# Designing a nanobody against 5-formyltetrahydrofolate cyclo-ligase

The target is 5-formyltetrahydrofolate cyclo-ligase from Planococcaceae.

Target sequence: MDKSSQRKDMITQLKAMDSEEHREKSDSIIKFFLEDEAFQQAEVIGLTISAFPEVDTRRLIEECWKAGKKTAIPKCEPLSRGMAFRMIEDFSQLETVYMKLLEPIIEKTELVEPEQIDLLIVPGVVFSHDGYRIGFGGGYYDRYLTKYTGPTRSLAFAAQLCESVPVESHDIPVQRIYTEYGCSETKQVDR

Starting nanobody, numbered sequentially: QVKLQESGGGLVQPGGSLRLSCASSVPIKIIYVMGWYRQAPGKQRELVAGIDNNGTTAYADSVKGRFTISRDDAKNTVFLQMNSLTTEDTAVYYCNAEKMEGRIADDYWGQGTQVTVSS

This is the structural model for those sequences.
């Protein structure tokens, strides 16, 4: 099955989750993640603003702020298929862009270079237990990970884990995955 | 599903001009990014020019000032105007569209059109 079909099948499966189940599992994932030692030490967290059926990151962002941490949110650069992270401290610094995605308002935010991000939460649709992923397409995070060398984590529902995903020699795995059951051990750590 | 059809390729002398067209089976205003790539024999496919759904453009350094990408939303077509052509511009030119549904991005490719610059 090609990557495009695997993405769509997984998204369909996750969308079958009712809102209570989605909220409860997202809360459990966040609870385990908040105990992560790299998270506890980090001052600047890079992460996305989630959209259903992704793990709900809005509450995680609020927890970061309560803990005195800063959050950097990506803005896509579609012509290069790159991303620029920008610091937000309030949700009013976001705008709706293409097809209901939320991104930082450039004029209200400061650019964050990869070296300034202490911990990056990497999104994905399907994950292997070794930390490899099928992303959302376009290769945006794959490109960013060539520049970002700090710690990485992913938040995923357990249903998003599978035995294997297609891997190419230049693919960069995430170092640790959290599910509603806790930390899922990865067997490879490249970073 | 997006289908892309390129046209406008052909044989041209150095210094000449060509205009490539890429017709889309869906409205291009719902496509995130459209672009032109080219592949010369024995070389890897490379980006030539891109245009996003806001009209922002980008060009490879090798074509800046000579090539212009544009779009016509009413015709569902993206154009590449190629001026001051040299033999190094000889390649198969491919149209690409990146379409997003939610956060998922899919790439679509045309079959390509040959451009040959020869005296």
């Amino acid at each position: 099955m090609d990557k495009s079909s695997q993405r769509k099948d997984m998204i369909t499966q996750l969308k079958a989750m009712d809102s209570e189940e989605h909220r409860e599992k997202s809360d459990s994932i966040i609870k385990f993640f908040l105990e992560d030692e790299a998270f506890q030490q980090a001052e600047v967290i890079g992460l996305t603003i989630s959209a259903f059926p992704e793990v709900d990151t809005r509450r995680l962002i609020e927890e970061c702020w309560k803990a005195g941490k800063k959050t950097a949110i990506p803005k896509c650069e579609p012509l290069s298929r790159g991303m620029a992270f920008r610091m937000i401290e309030d949700f009013s610094q976001l705008e709706t862009v293409y097809m209901k995605l939320l991104e930082p308002i450039i004029e209200k935010t400061e650019l964050v270079e990869p070296e300034q991000i202490d911990l990056l939460i990497v999104p994905g649709v399907v994950f292997s237990h070794d930390g490899y992923r099928i992303g959302f397409g376009g290769g945006y995070y794959d490109r960013y990970l060539t520049k970002y060398t700090g710690p990485t984590r992913s938040l995923a529902f357990a249903a998003q884990l599978c035995e294997s995903v297609p891997v190419e020699s230049h693919d960069i795995p995430v170092q640790r995955i959290y599910t509603e059951y806790g930390c899922s051990e990865t067997k490879q750590v490249d970073r | 599903q997006v289908k892309l059809q390129e046209s406008g390729g052909g044989l041209v002398q150095p210094g000449g001009s060509l205009r490539l067209s890429c017709a889309s089976s869906v409205p291009i205003k719902i496509i995130y990014v459209m672009g032109w790539y080219r592949q010369a024999p024995g070389k890897q496919r490379e980006l030539v020019a891109g245009i996003d759904n806001n009209g922002t453009t980008a060009y490879a350094d090798s074509v800046k000032g000579r090539f212009t990408i544009s779009r016509d939303d009413a015709k569902n077509t993206v154009f590449l105007q190629m001026n001051s052509l040299t033999t190094e511009d000889t390649a198969v030119y491919y149209c690409n569209a990146e379409k997003m549904e939610g956060r998922i991005a899919d790439d679509y490719w045309g079959q390509g059109t040959q451009v040959t610059v020869s005296s």

All structures and binding effects described here come from prediction rather than measurement.

## 1. Positions 30, 103 and 104

The first trial mutates the nanobody from I to R at position 30 (CDR1), and from R to F at 103 and I to T at 104 (both CDR3). Predicted affinity decreases. F103 still lies against target F136, but cannot reproduce arginine's salt bridge to target E54 or its hydrogen bond to the target's I49 backbone, a plausible cost. The smaller T104 trades target I11 for F136.

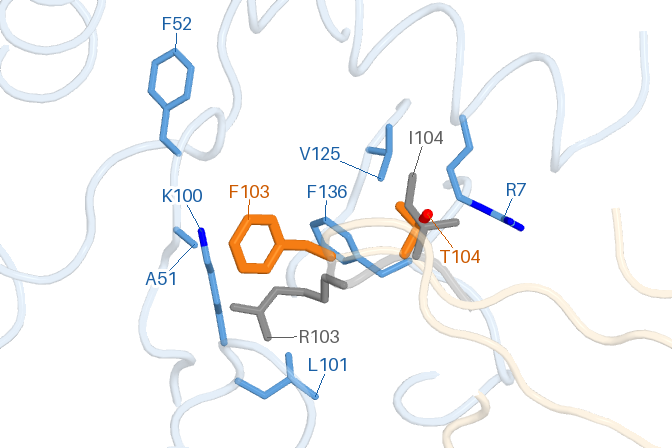
R to F at 103 and I to T at 104 near target R7 and F136, with old side chains gray, new ones orange and target residues blue. Only one of the repeated predictions is pictured each time, with dashes for its possible hydrogen bonds; a bond that most other predictions lack is treated as absent in the text.

## 2. Positions 30, 98 and 103

I to V at position 30, E to D at 98 (CDR3) and R to F at 103 are predicted to be severely damaging. No reliable complex emerges, so any explanation is tentative. Besides losing R103, the binder shortens the acidic side chain that reached target R81 and Y140.

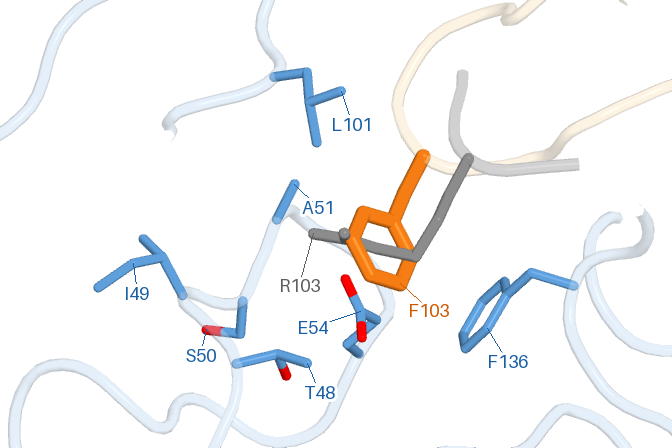
R to F at 103, with target I49, E54 and F136.

## 3. Positions 57, 104 and 105

With T to W at position 57 (CDR2), I to K at 104 and A to H at 105, predicted affinity falls sharply. The binding mode becomes uncertain. All three side chains grow, and the lysine may bring a positive charge near target R7, but no single cause can be identified.

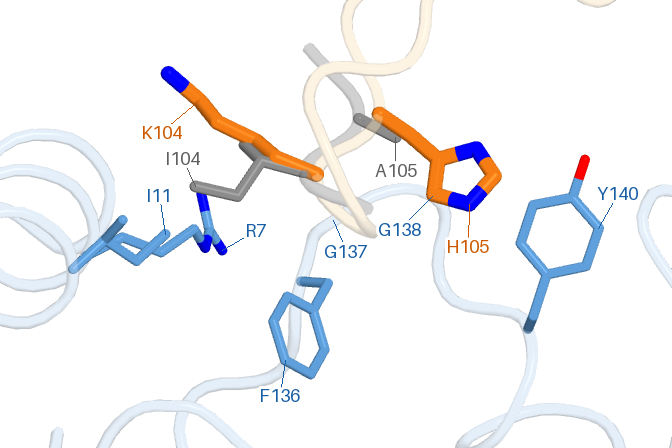
A to H at 105 and I to K at 104, with target R7, I11 and F136.

## 4. Positions 32, 58 and 98

A variant carrying Y to I at position 32 (CDR1), A to W at 58 (CDR2) and E to I at 98 underperforms in silico. I32 retains contact with target P78 and Y98, whereas the bulky W58 loses target L79. I98 touches target R81 but forms no polar bonds. Binder I30 also loses its backbone hydrogen bond to target Y98, suggesting that CDR1 shifts.

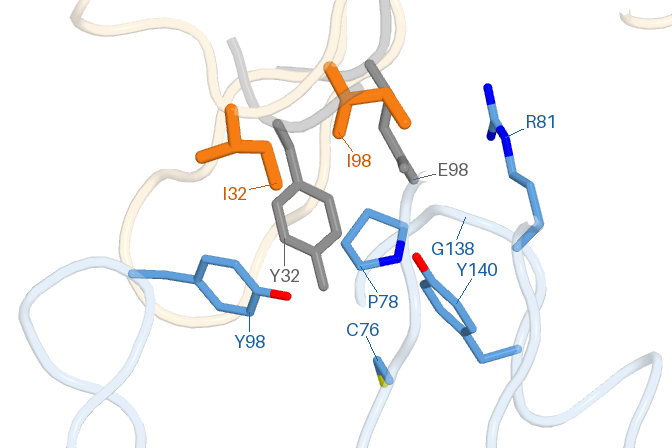
Y to I at 32 and E to I at 98, with target P78, R81 and Y140.

## 5. Positions 32, 103 and 105

Combining Y to P at position 32, R to I at 103 and A to S at 105 lowers predicted affinity. P32 loses target P78, and the I30 backbone bond disappears again. S105 preserves alanine's contacts. I103 nestles among target I11, A51, E54 and F136, but this packing may not repay the loss of arginine's polar bonds.

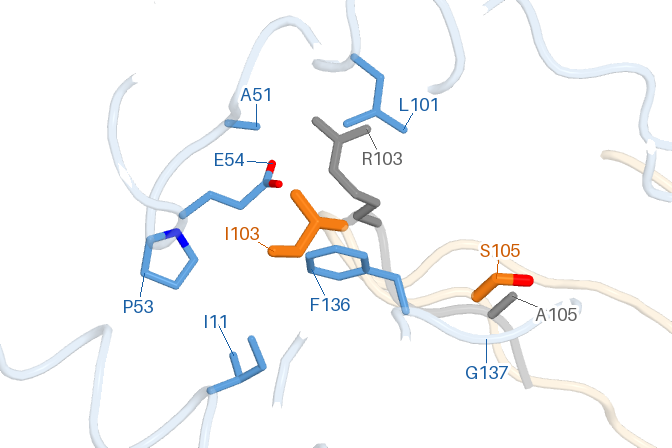
R to I at 103 and A to S at 105, with target A51, E54 and F136.

## 6. Positions 52, 102 and 104

D to M at position 52 (CDR2), G to A at 102 and I to N at 104 are predicted to be damaging. M52 gains packing on target P78 and L79, and A102 on target K100. However, the polar N104 only grazes target R7 and I11, and binder D106 loses its salt bridge to target K8. A loosened CDR3 may outweigh the gains.

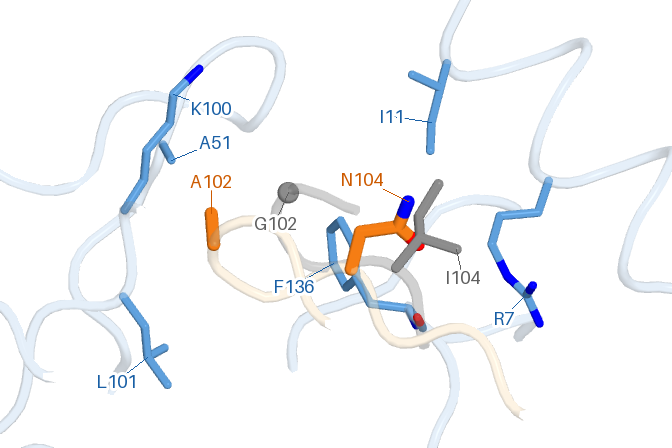
I to N at 104 and G to A at 102, with target R7, I11 and K100.

## 7. Positions 53, 58 and 104

N to Y at position 53 (CDR2), A to V at 58 and I to L at 104 together increase predicted affinity. Y53 and V58 keep their respective partners, target Y98 and L79, while offering more nonpolar surface. L104 adds target F136 to its contacts with R7 and I11. Better packing is a likely explanation, although the credit cannot be divided. This variant becomes the current lead.

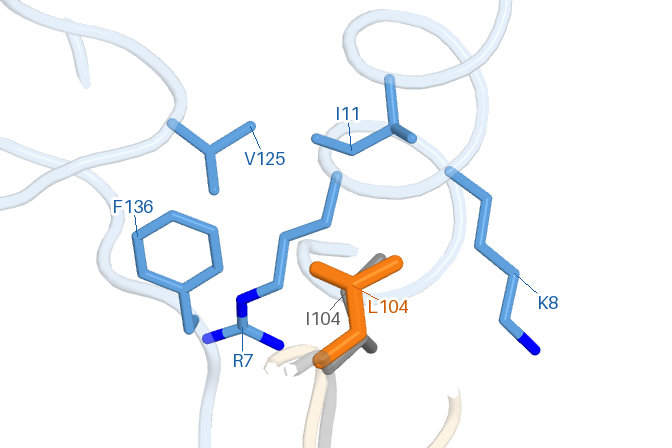
I to L at 104, with target R7, I11 and F136.

## 8. Positions 52, 53 and 106

Mutating D to S at position 52, Y to D at 53 and D to G at 106 causes a large drop in predicted affinity. The complex cannot be modelled with confidence. The mutations remove an aromatic partner for target Y98 and the side chain bonding to target S4 and K8, possibly weakening two separate patches at once.

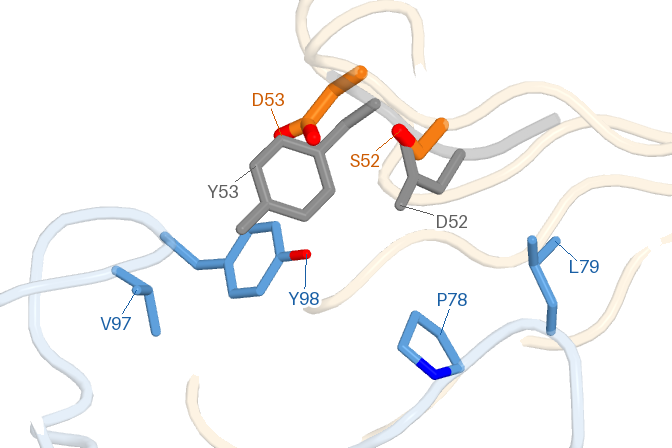
Y to D at 53 and D to S at 52, with target P78, L79 and Y98.

## 9. Positions 51, 104 and 107

I to Q at position 51, L to R at 104 and D to E at 107 are predicted to be tolerated, without displacing the current lead. Position 51 remains peripheral, and E107 preserves the salt bridge to target R81. R104 contacts only target R7, so leucine's wider packing appears dispensable in this combination.

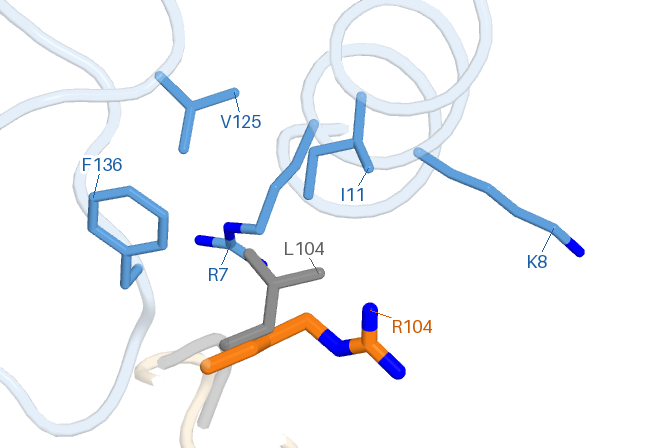
L to R at 104, with target R7, I11 and F136.

## 10. Positions 30, 98 and 106

Predicted affinity barely moves with I to M at position 30, E to Q at 98 and D to Q at 106, and none is retained. M30 adds contact with target M99. Q98 keeps the hydrogen bond to target Y140, but the salt bridges to target R81 and K8 from positions 98 and 106 vanish. Neither charge seems essential, though the new packing may compensate.

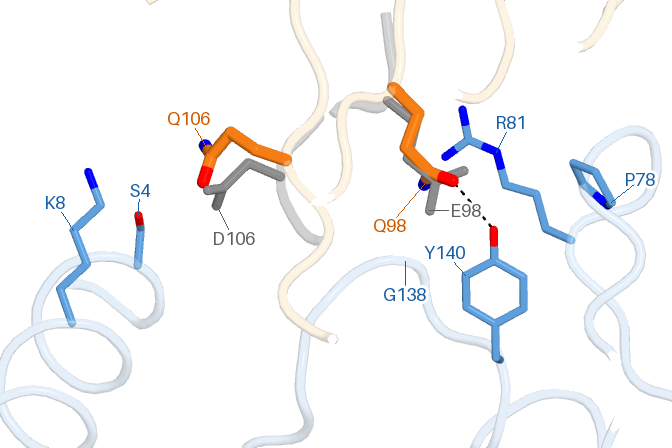
E to Q at 98 and D to Q at 106, with target K8, R81 and Y140.

## 11. Positions 32, 103 and 105

With Y to I at position 32, R to V at 103 and A to H at 105, the design underperforms the current lead in silico. H105 spreads across target F136, G137, G138 and Y140. Yet V103 forfeits arginine's polar bonds, and binder M100 loses its backbone hydrogen bond to target Y98. Extra packing again seems a poor substitute for these bonds.

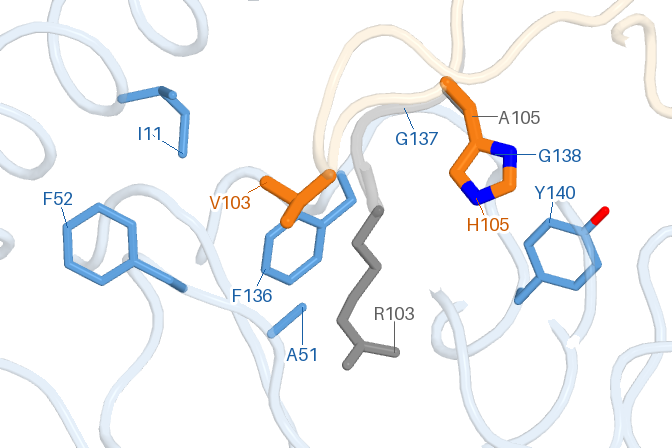
R to V at 103 and A to H at 105, with target F136, G137 and Y140.

## 12. Positions 50, 104 and 107

G to F at position 50, L to M at 104 and D to W at 107 leave predicted affinity essentially unchanged, so the current lead stands. F50 scarcely reaches the target, and M104 shifts toward target K8. W107 exchanges the salt bridge to target R81 for packing on target G137, while binder Y32 replaces E98 in bonding to target Y140. Gains and losses apparently balance.

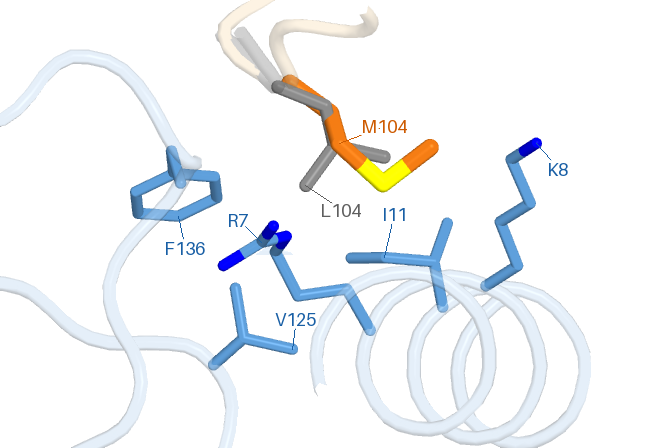
L to M at 104, with target R7, K8 and F136.

## 13. Positions 53, 102 and 106

The combination of Y to L at position 53, G to I at 102 and D to Y at 106 reduces predicted affinity. L53 still meets target Y98, but without an aromatic ring. Y106 gives up the bonds to target S4 and K8, a loss tolerated in trial 10. I102 makes little contact and may restrict a loop that benefits from glycine's flexibility.

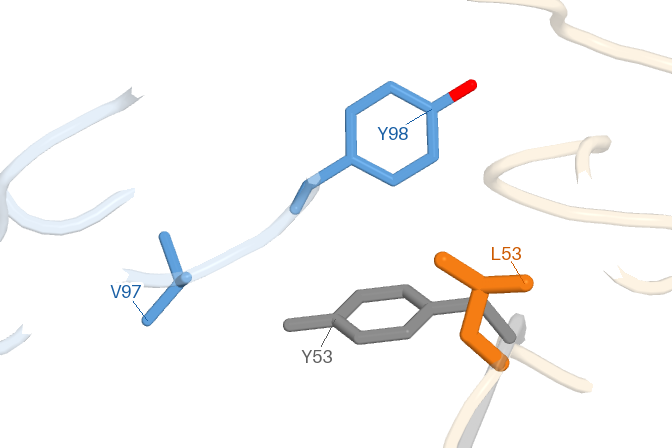
Y to L at 53, with target V97 and Y98.

## 14. Positions 31, 56 and 98

I to L at position 31, T to R at 56 (CDR2) and E to M at 98 are predicted to be advantageous. R56 exchanges packing on target L79 for a salt bridge with target E77, a plausible source of the gain. M98 abandons glutamate's polar bonds but still rests against target R81, which binder D107 continues to pair with. L31 remains marginal, while binder V33 and Y53 gain contact with target L79 and P78, respectively. This variant becomes the current lead.

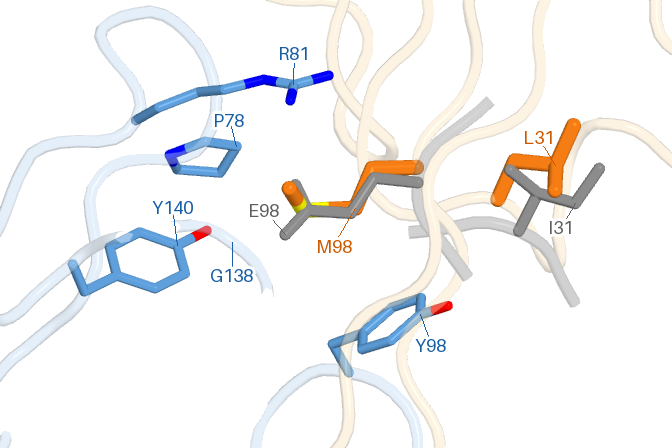
E to M at 98 and I to L at 31, with target R81, Y98 and Y140.

## 15. Positions 28, 30 and 106

I to V at position 28, I to R at 30 and D to E at 106 are neutral in silico and are not carried forward. Position 28 has no stable target contact. R30 keeps the bond to target Y98, as expected of a backbone interaction. E106 restores bonds to target S4 and K8 that had faded in the current lead, with no evident net benefit.

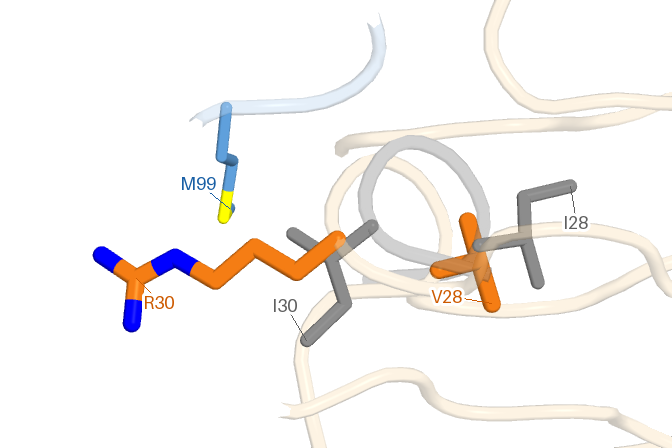
I to R at 30 and I to V at 28, with target M99.

## 16. Positions 51, 52 and 105

After I to F at position 51, D to L at 52 and A to G at 105, predicted affinity decreases steeply. L52 removes a negative charge near target E77 and keeps its packing, which looks favorable in itself. However, G105 loses target G137, binder Y53 and M98 lose target P78 and R81, and binder M100 loses its backbone bond to target Y98. Despite new contacts elsewhere, these scattered losses suggest a less favorable seating of the loops.

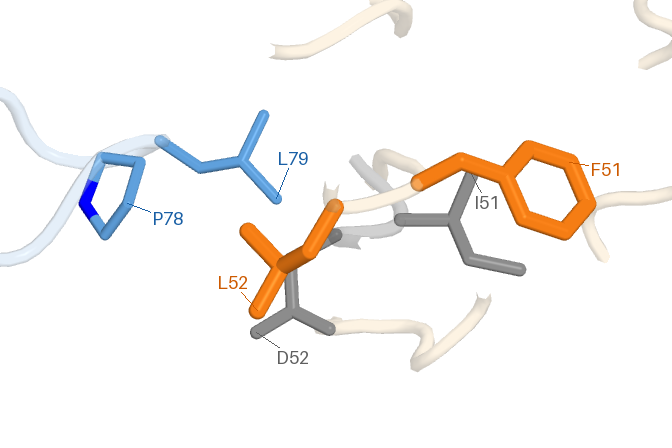
D to L at 52 and I to F at 51, with target P78 and L79.

## What the predictions favor

The best design comes from trial 14 and far outperforms the starting nanobody in silico. It carries L31, Y53, R56, V58, M98 and L104, and its interface is modelled with confidence.

Final sequence: QVKLQESGGGLVQPGGSLRLSCASSVPIKILYVMGWYRQAPGKQRELVAGIDYNGRTVYADSVKGRFTISRDDAKNTVFLQMNSLTTEDTAVYYCNAMKMEGRLADDYWGQGTQVTVSS

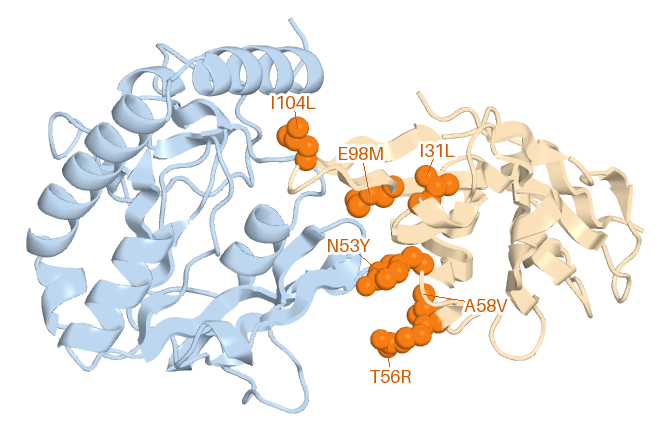
The final complex, with the target pale blue, the binder pale orange and side chains that differ from the start as orange spheres.

Because mutations always come in groups, these preferences are inferences. In CDR3, the predictions favor arginine at 103 for target E54 and the I49 backbone, and alanine at 105, whose backbone bonds to target F136. Leucine suits 104, although methionine and arginine are tolerated. Beside target R81, position 98 accepts the long, unbranched methionine, glutamate or glutamine, while N96 and D107 supply polar partners, the latter replaceable.

Around target P78, L79 and Y98, the predictions favor tyrosines at binder positions 32 and 53, valines at 33 and 58, and intact backbone bonds from 30 and 100. Arginine at 56 complements target E77.

The changes to avoid are hydrophobic replacements for R103, loss of either tyrosine, and substitutions at D52, G102 or A105, all of which appear only in variants with lower predicted affinity.